# Mutations in a minibinder designed against a Hymenobacter phage head closure protein

The starting design was a largely helical, 79-residue minibinder that could not be placed with confidence on its target, a phage head closure protein from Hymenobacter.

Target sequence: MAVRAGQFREQIQLVFPSEAVSDGVGGWITSGEGRKVLVWARIQQLKGSQLLALGKEISSEVFRIYTRFSPTLLTADRLIWGNKDMKITSMTTDERRTEITIYATNGN

Starting binder sequence: HPEFVFPEDWSDEIIAEQAYYGLRWYIKRGNEEEAERIAEAANAKQLVLVAEFIDDEEVKEPVLRIIRRVLRRKARRGQ

This is the structural model for those sequences.
């Protein structure tokens, strides 16, 4: 019962890089669309001084997202939330590896 | 549409919690088909635990209905 009720209210899709396969001539091709995993998360939009501390313009859309830790989620490179398809710029975890903190940008 | 798969290192309680959040999310949006796909991704033990996480009366009846349907289906398959 370590989970706070209602904390993870938002659905996100974590999008992983497409698998590369050999083309038989020393190159690589994608094997299809990137894999997607659905998880539920808490989402904050960063504002004001938080954006400035990251070197971002005040008008930037930057989000901080929390979800449950799993090492299998750390390789995701995009995040879909509603109609926003965002680039993941970093992922960090706490020392106890209980949650992942994701930073993502919309529109760059 | 994306394949729903729980990370394998999650405990049964975390999976049940996430499954509930997914069920709530889709049910509120009128998409019980996708809600059922989430329930199918959990195992029977995890589905029994989902009831402990229900926190919204509007979704209680459809959550329990979907869970019972999936549990019956898994029982027929020996899952």

All structures and binding changes were predicted by computation, and none was confirmed by measurement. Each trial was compared with the baseline, the best design up to that point. Residues belong to the binder unless assigned to the target.

## Trial 1: E17K+Y21Q

By the model's reckoning, the E17K+Y21Q variant was a weaker binder than the baseline. The mutations reversed a charge and removed an aromatic ring in helix 1. Neither design had a reliable pose, so contacts could not explain the loss.

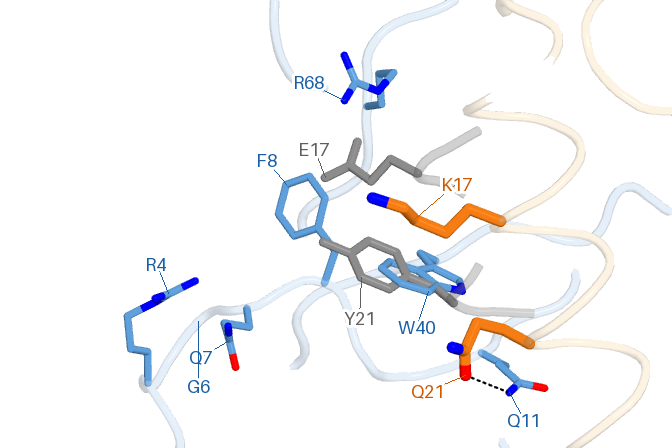
E17K and Y21Q are shown with old side chains in gray, new ones in orange, and target residues, including F8, W40 and R68, in blue. These views use one predicted model apiece and draw its polar contacts as dashes; the discussion ignores those that don't recur across predictions.

## Trial 2: W10D+G22A+Y26F

The complex bearing W10D+G22A+Y26F was predicted to be looser than the baseline complex. A loop tryptophan became a small acid, while helix 1 gained a methyl group and lost a hydroxyl. Placement remained uncertain, leaving the cause unresolved.

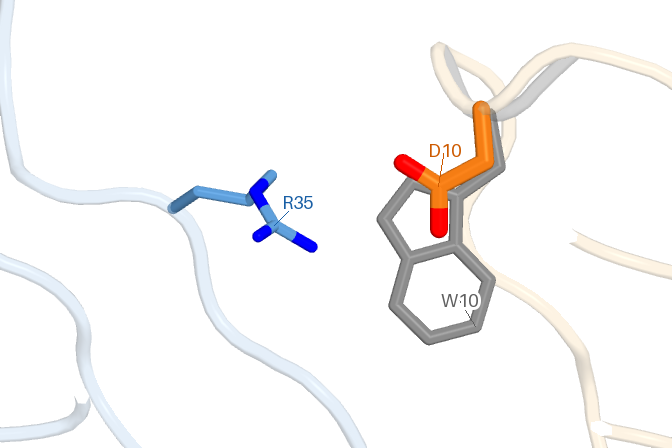
W10D is shown with target R35, the old binder overlaid on the new pose.

## Trial 3: I14D

I14D probably impaired binding, according to the model. It put a charge in place of a hydrophobic side chain in helix 1, but there were no dependable contacts to interpret. The starting design remained the baseline.

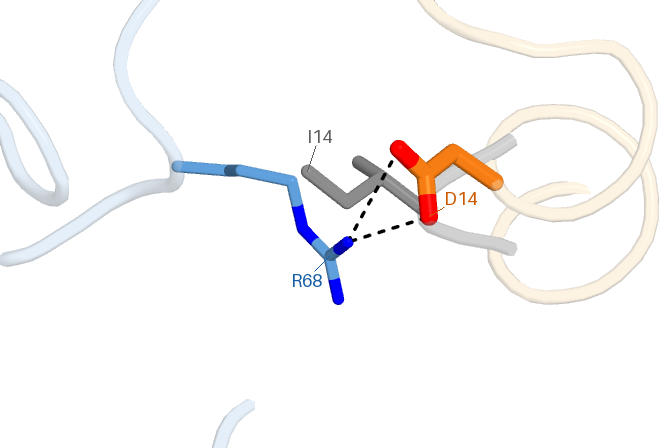
I14D is shown with target R68.

## Trial 4: P7I+K45E

Introducing P7I+K45E gave much tighter predicted binding, and the variant became the baseline. The binder now adopted a defined pose, with loop residue I7 resting against target V37 and L73. E45, in helix 3, made no persistent contact. A branched hydrocarbon plausibly suited that hydrophobic patch better than proline, although the two mutations were not tested separately.

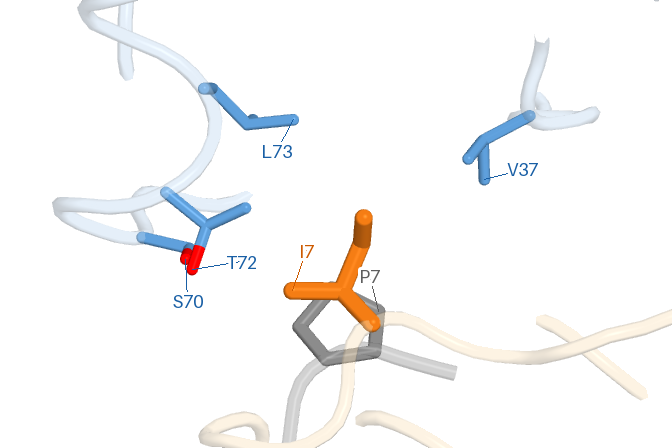
P7I is shown with target V37, S70, T72 and L73.

## Trial 5: E3F+Y26R+I38F

E3F+Y26R+I38F yielded a binder predicted to be far looser than the baseline. Loop residue E3 had made no lasting contact, but Y26 had hydrogen-bonded to target Q11, and both Y26 and I38 (helix 2) had packed against target W40. The variant lost its defined pose, perhaps because a new charge and a bulkier side chain disturbed the fit around that tryptophan.

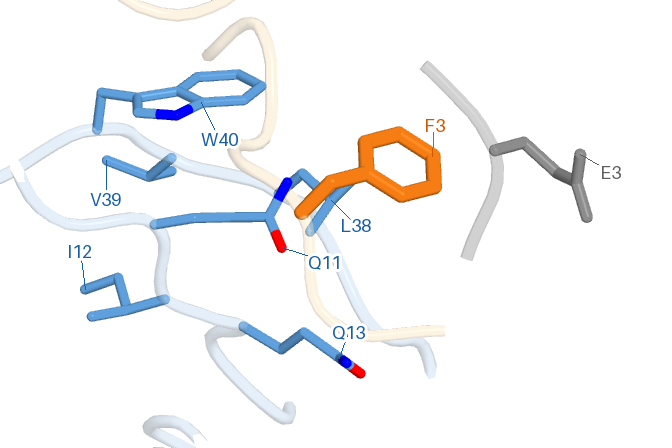
E3F is shown with target Q13, L38 and W40, the variant overlaid on the earlier pose.

## Trial 6: R24W

The model judged the R24W variant a much stronger binder, and it became the baseline. In helix 1, R24 had hydrogen-bonded to the backbone of target F8 but lay close to the like charge of target R9. W24 instead packed against that arginine, so the gain probably came from exchanging repulsion for a broad aromatic contact. Elsewhere, W10 and E17 gained hydrogen bonds to the backbones of target R68 and G6, respectively, and E17 came to rest against target F8.

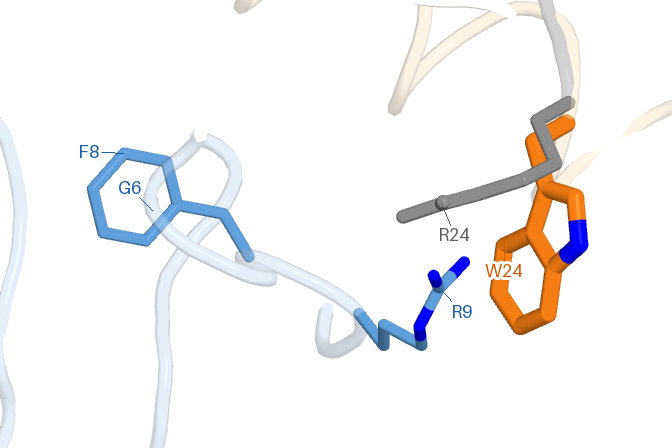
R24W is shown with target G6, F8 and R9.

## Trial 7: E17K+I38V

With E17K+I38V, the modelled complex was far looser than the baseline complex. E17 had formed a salt bridge with target R68 besides contacting target G6 and F8, and I38 had lain against target W40. The variant could not be placed reliably. Lysine would be expected to repel the arginine, and the shorter valine may have weakened the packing.

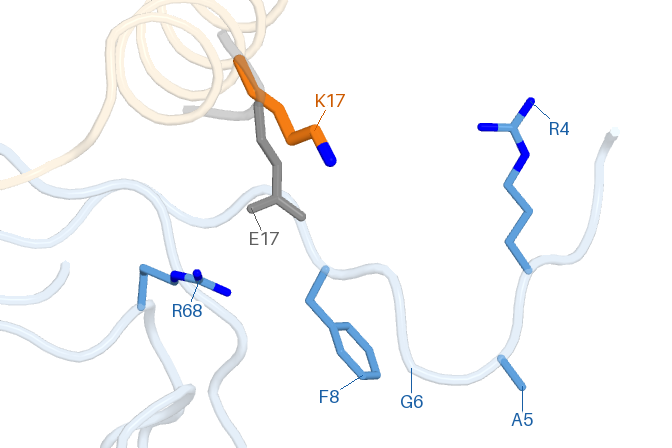
E17K is shown with target G6, F8 and R68.

## Trial 8: V5E+Q18E+W25Y

V5E+Q18E+W25Y was predicted to impair binding severely. Loop residue V5 had only grazed the target. In helix 1, however, Q18 had packed against target W40 and hydrogen-bonded to its backbone and to target T67, while W25 had covered target Q11 and W40. No clear pose survived. Glutamate lacks glutamine's hydrogen-bond donor, which may have mattered, as may the smaller ring at position 25.

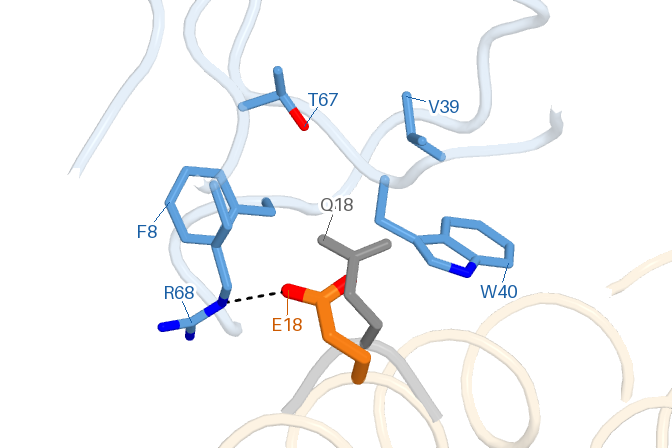
Q18E is shown with target W40, T67 and R68.

## Trial 9: V5E+I14T+R76E

Introducing V5E+I14T+R76E gave tighter predicted binding, and all three mutations were carried forward. T14 packed against target R68 as isoleucine had, and neither E5 nor E76 (helix 4) held a steady contact. I7 gained packing against target V37 but lost it against target T72, and W10 lost its bond to the backbone of target R68. These contacts did not clearly explain the gain. The added negative charge may have complemented the arginine-rich site.

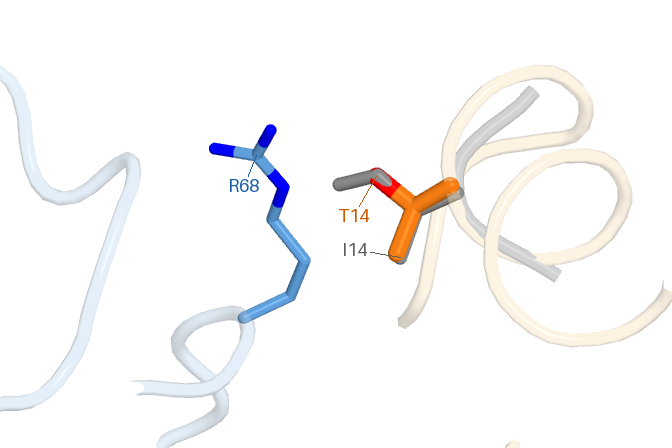
I14T is shown with target R68.

## Trial 10: Y21F+G22A+D55Y

Applied to this baseline, Y21F+G22A+D55Y yielded a looser binder in the model. F21 still packed against target Q7, F8 and W40 and also reached target R9, but the hydrogen bond to the backbone of target Q7 was gone. A22 rested on target W40, which glycine had scarcely reached. Loop residue D55 had hydrogen-bonded to target Q7 and formed a salt bridge with target R9, whereas Y55 only brushed that arginine. Contacts also rearranged elsewhere, and the added packing apparently did not compensate for the lost polar bonds.

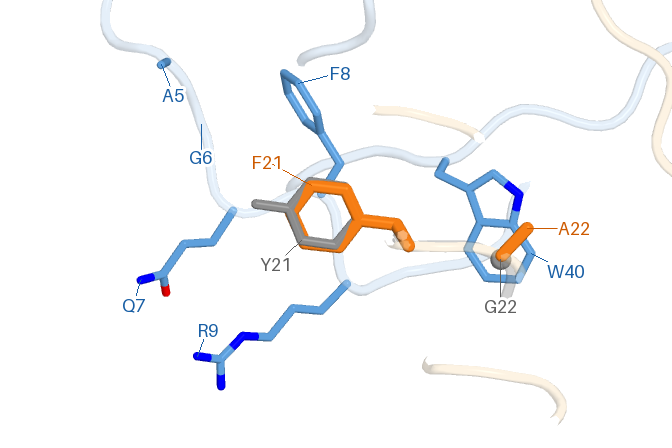
Y21F and G22A are shown with target Q7, F8, R9 and W40.

## Trial 11: Q18F

By the model's reckoning, the Q18F variant was a far weaker binder than the baseline. The ring packed against target F8, V39, W40 and R68 but could not reproduce glutamine's hydrogen bonds. E17 also lost its contacts with target G6 and F8, and W10 left target V39. This single mutation suggested that hydrogen bonding and fit mattered more at position 18 than hydrophobic surface.

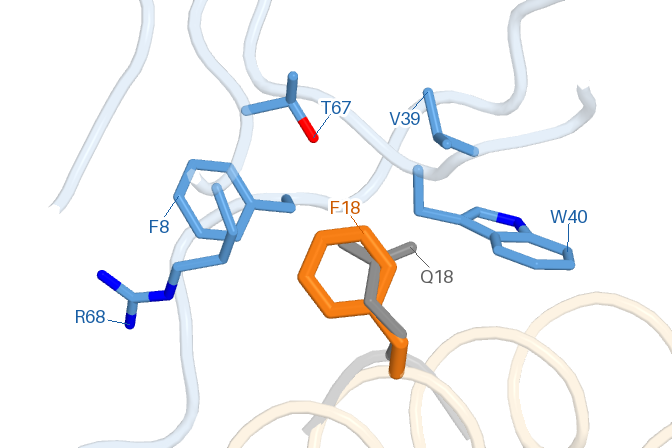
Q18F is shown with target F8, V39, W40, T67 and R68.

## Trial 12: Q18M+G22D+W25H

The complex bearing Q18M+G22D+W25H was predicted to be much looser than the baseline complex. M18 lay against target W40 and R68 without glutamine's hydrogen bonds. D22 gained a hydrogen bond to target W40, and H25 kept contact with that residue but lost target E10 and Q11. The pose shifted, costing I7, W10 and Y21 some packing, and no single mutation could be held responsible.

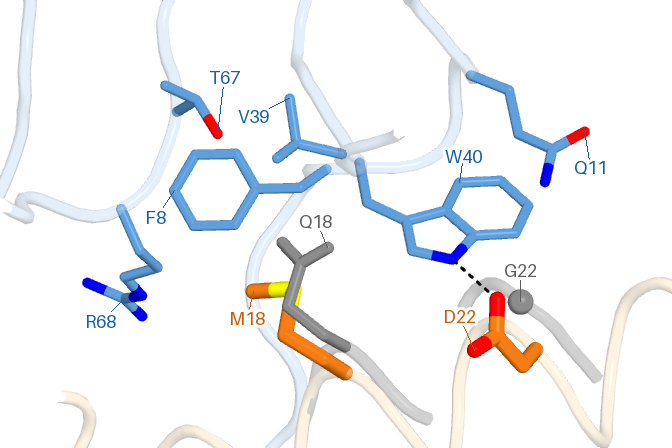
Q18M and G22D are shown with target W40, T67 and R68.

## Trial 13: D9S+E17R+F53L

D9S+E17R+F53L greatly impaired computed binding. Loop residue D9 had hydrogen-bonded to target S70, E17 had paired with target R68, and F53 in helix 3 had only skimmed target A5. The pose became uncertain. As with E17K, a positive charge facing the arginine was a plausible cause, although again it was not isolated.

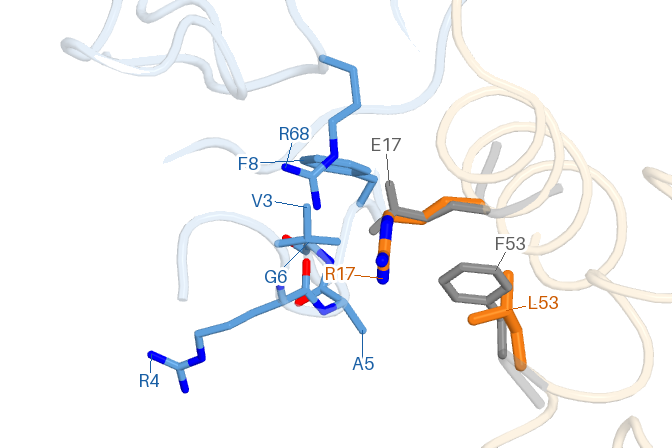
E17R and F53L are shown with target A5, G6, F8 and R68, the variant overlaid on the earlier pose.

## Trial 14: F4I+Q18D+Y21L

Introducing F4I+Q18D+Y21L gave far looser predicted binding. Loop residue F4 had packed against target L38 and W40, and Q18 and Y21 had each combined packing with a hydrogen bond to the target backbone. The variant had no dependable pose, possibly because it lacked two aromatic rings and carried a shorter acid in place of the amide.

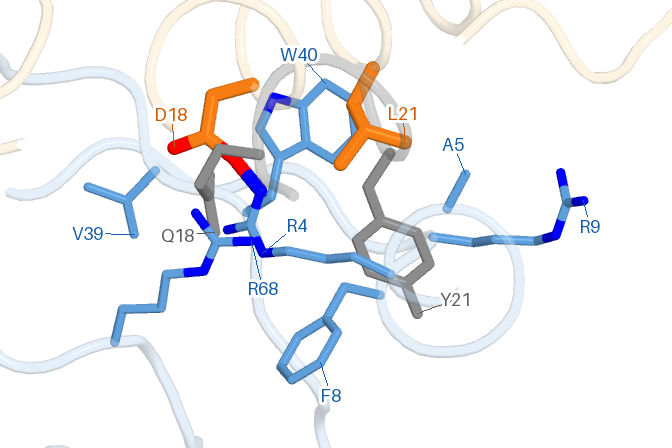
Q18D and Y21L are shown with target F8, W40 and R68.

## Trial 15: D55E

D55E yielded a binder predicted to be about equivalent to the baseline and was not carried forward. The longer acid kept the salt bridge with target R9 but lost the hydrogen bond to target Q7, suggesting that charge was the more important feature here.

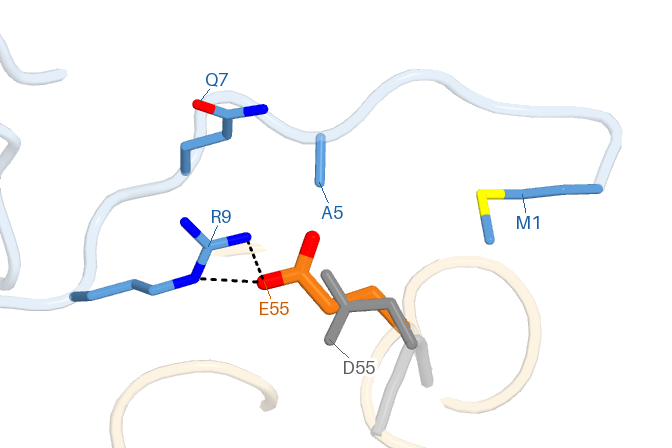
D55E is shown with target Q7 and R9.

## Trial 16: I7V+D9F+E17F

The model judged the I7V+D9F+E17F variant a far weaker binder than the baseline. Valine shortened the side chain that had reached target V37 and L73, and the phenylalanines removed the acids that had engaged target S70 and R68. Any of these changes could have contributed to the loss of a defined pose.

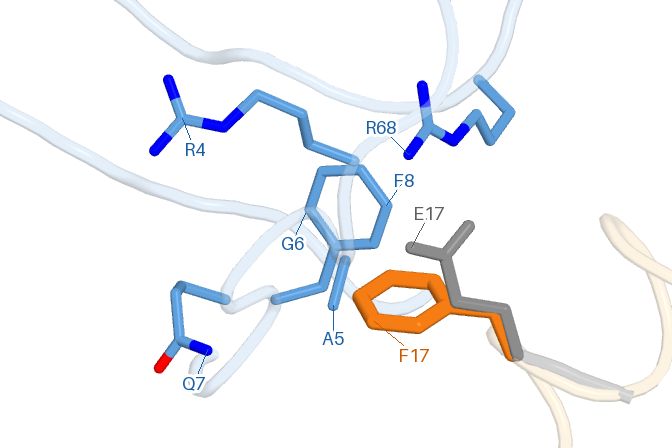
E17F is shown with target G6, F8 and R68, the variant overlaid on the earlier pose.

## Final design: V5E+P7I+I14T+R24W+K45E+R76E

The best design came from trial 9. It had a confidently modelled interface and was predicted to bind far more tightly than the starting design.

Final binder sequence: HPEFEFIEDWSDETIAEQAYYGLWWYIKRGNEEEAERIAEAANAEQLVLVAEFIDDEEVKEPVLRIIRRVLRRKAERGQ

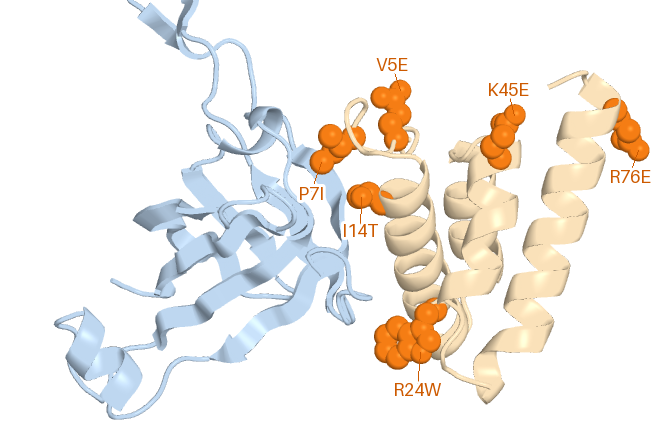
The final complex is shown with the target in pale blue, the binder in pale orange and the mutated side chains as orange spheres.

## What the predictions favored

The predictions favored a binder that surrounded target W40 with aromatic and aliphatic side chains: F4, Y21, W25, Y26 and I38. They also favored isoleucine at position 7 against target V37 and L73, and tryptophan at position 24 against target R9. W10 and T14 supplied packing against target R68.

Polar contacts appeared to hold this surface in place. The preferred residues were glutamine at position 18 for target T67 and the W40 backbone, tyrosine at 21 for the target Q7 backbone, and acids at 9, 17 and 55 for target S70, R68 and R9, respectively. Either acid served at position 55.

The predictions disfavored arginine at position 24 and phenylalanine at 18, both on the evidence of single mutations. Combined mutations further argued against the other replacements tried for Q18, a positive or hydrophobic residue at position 17, and shrinking or removing the rings around target W40.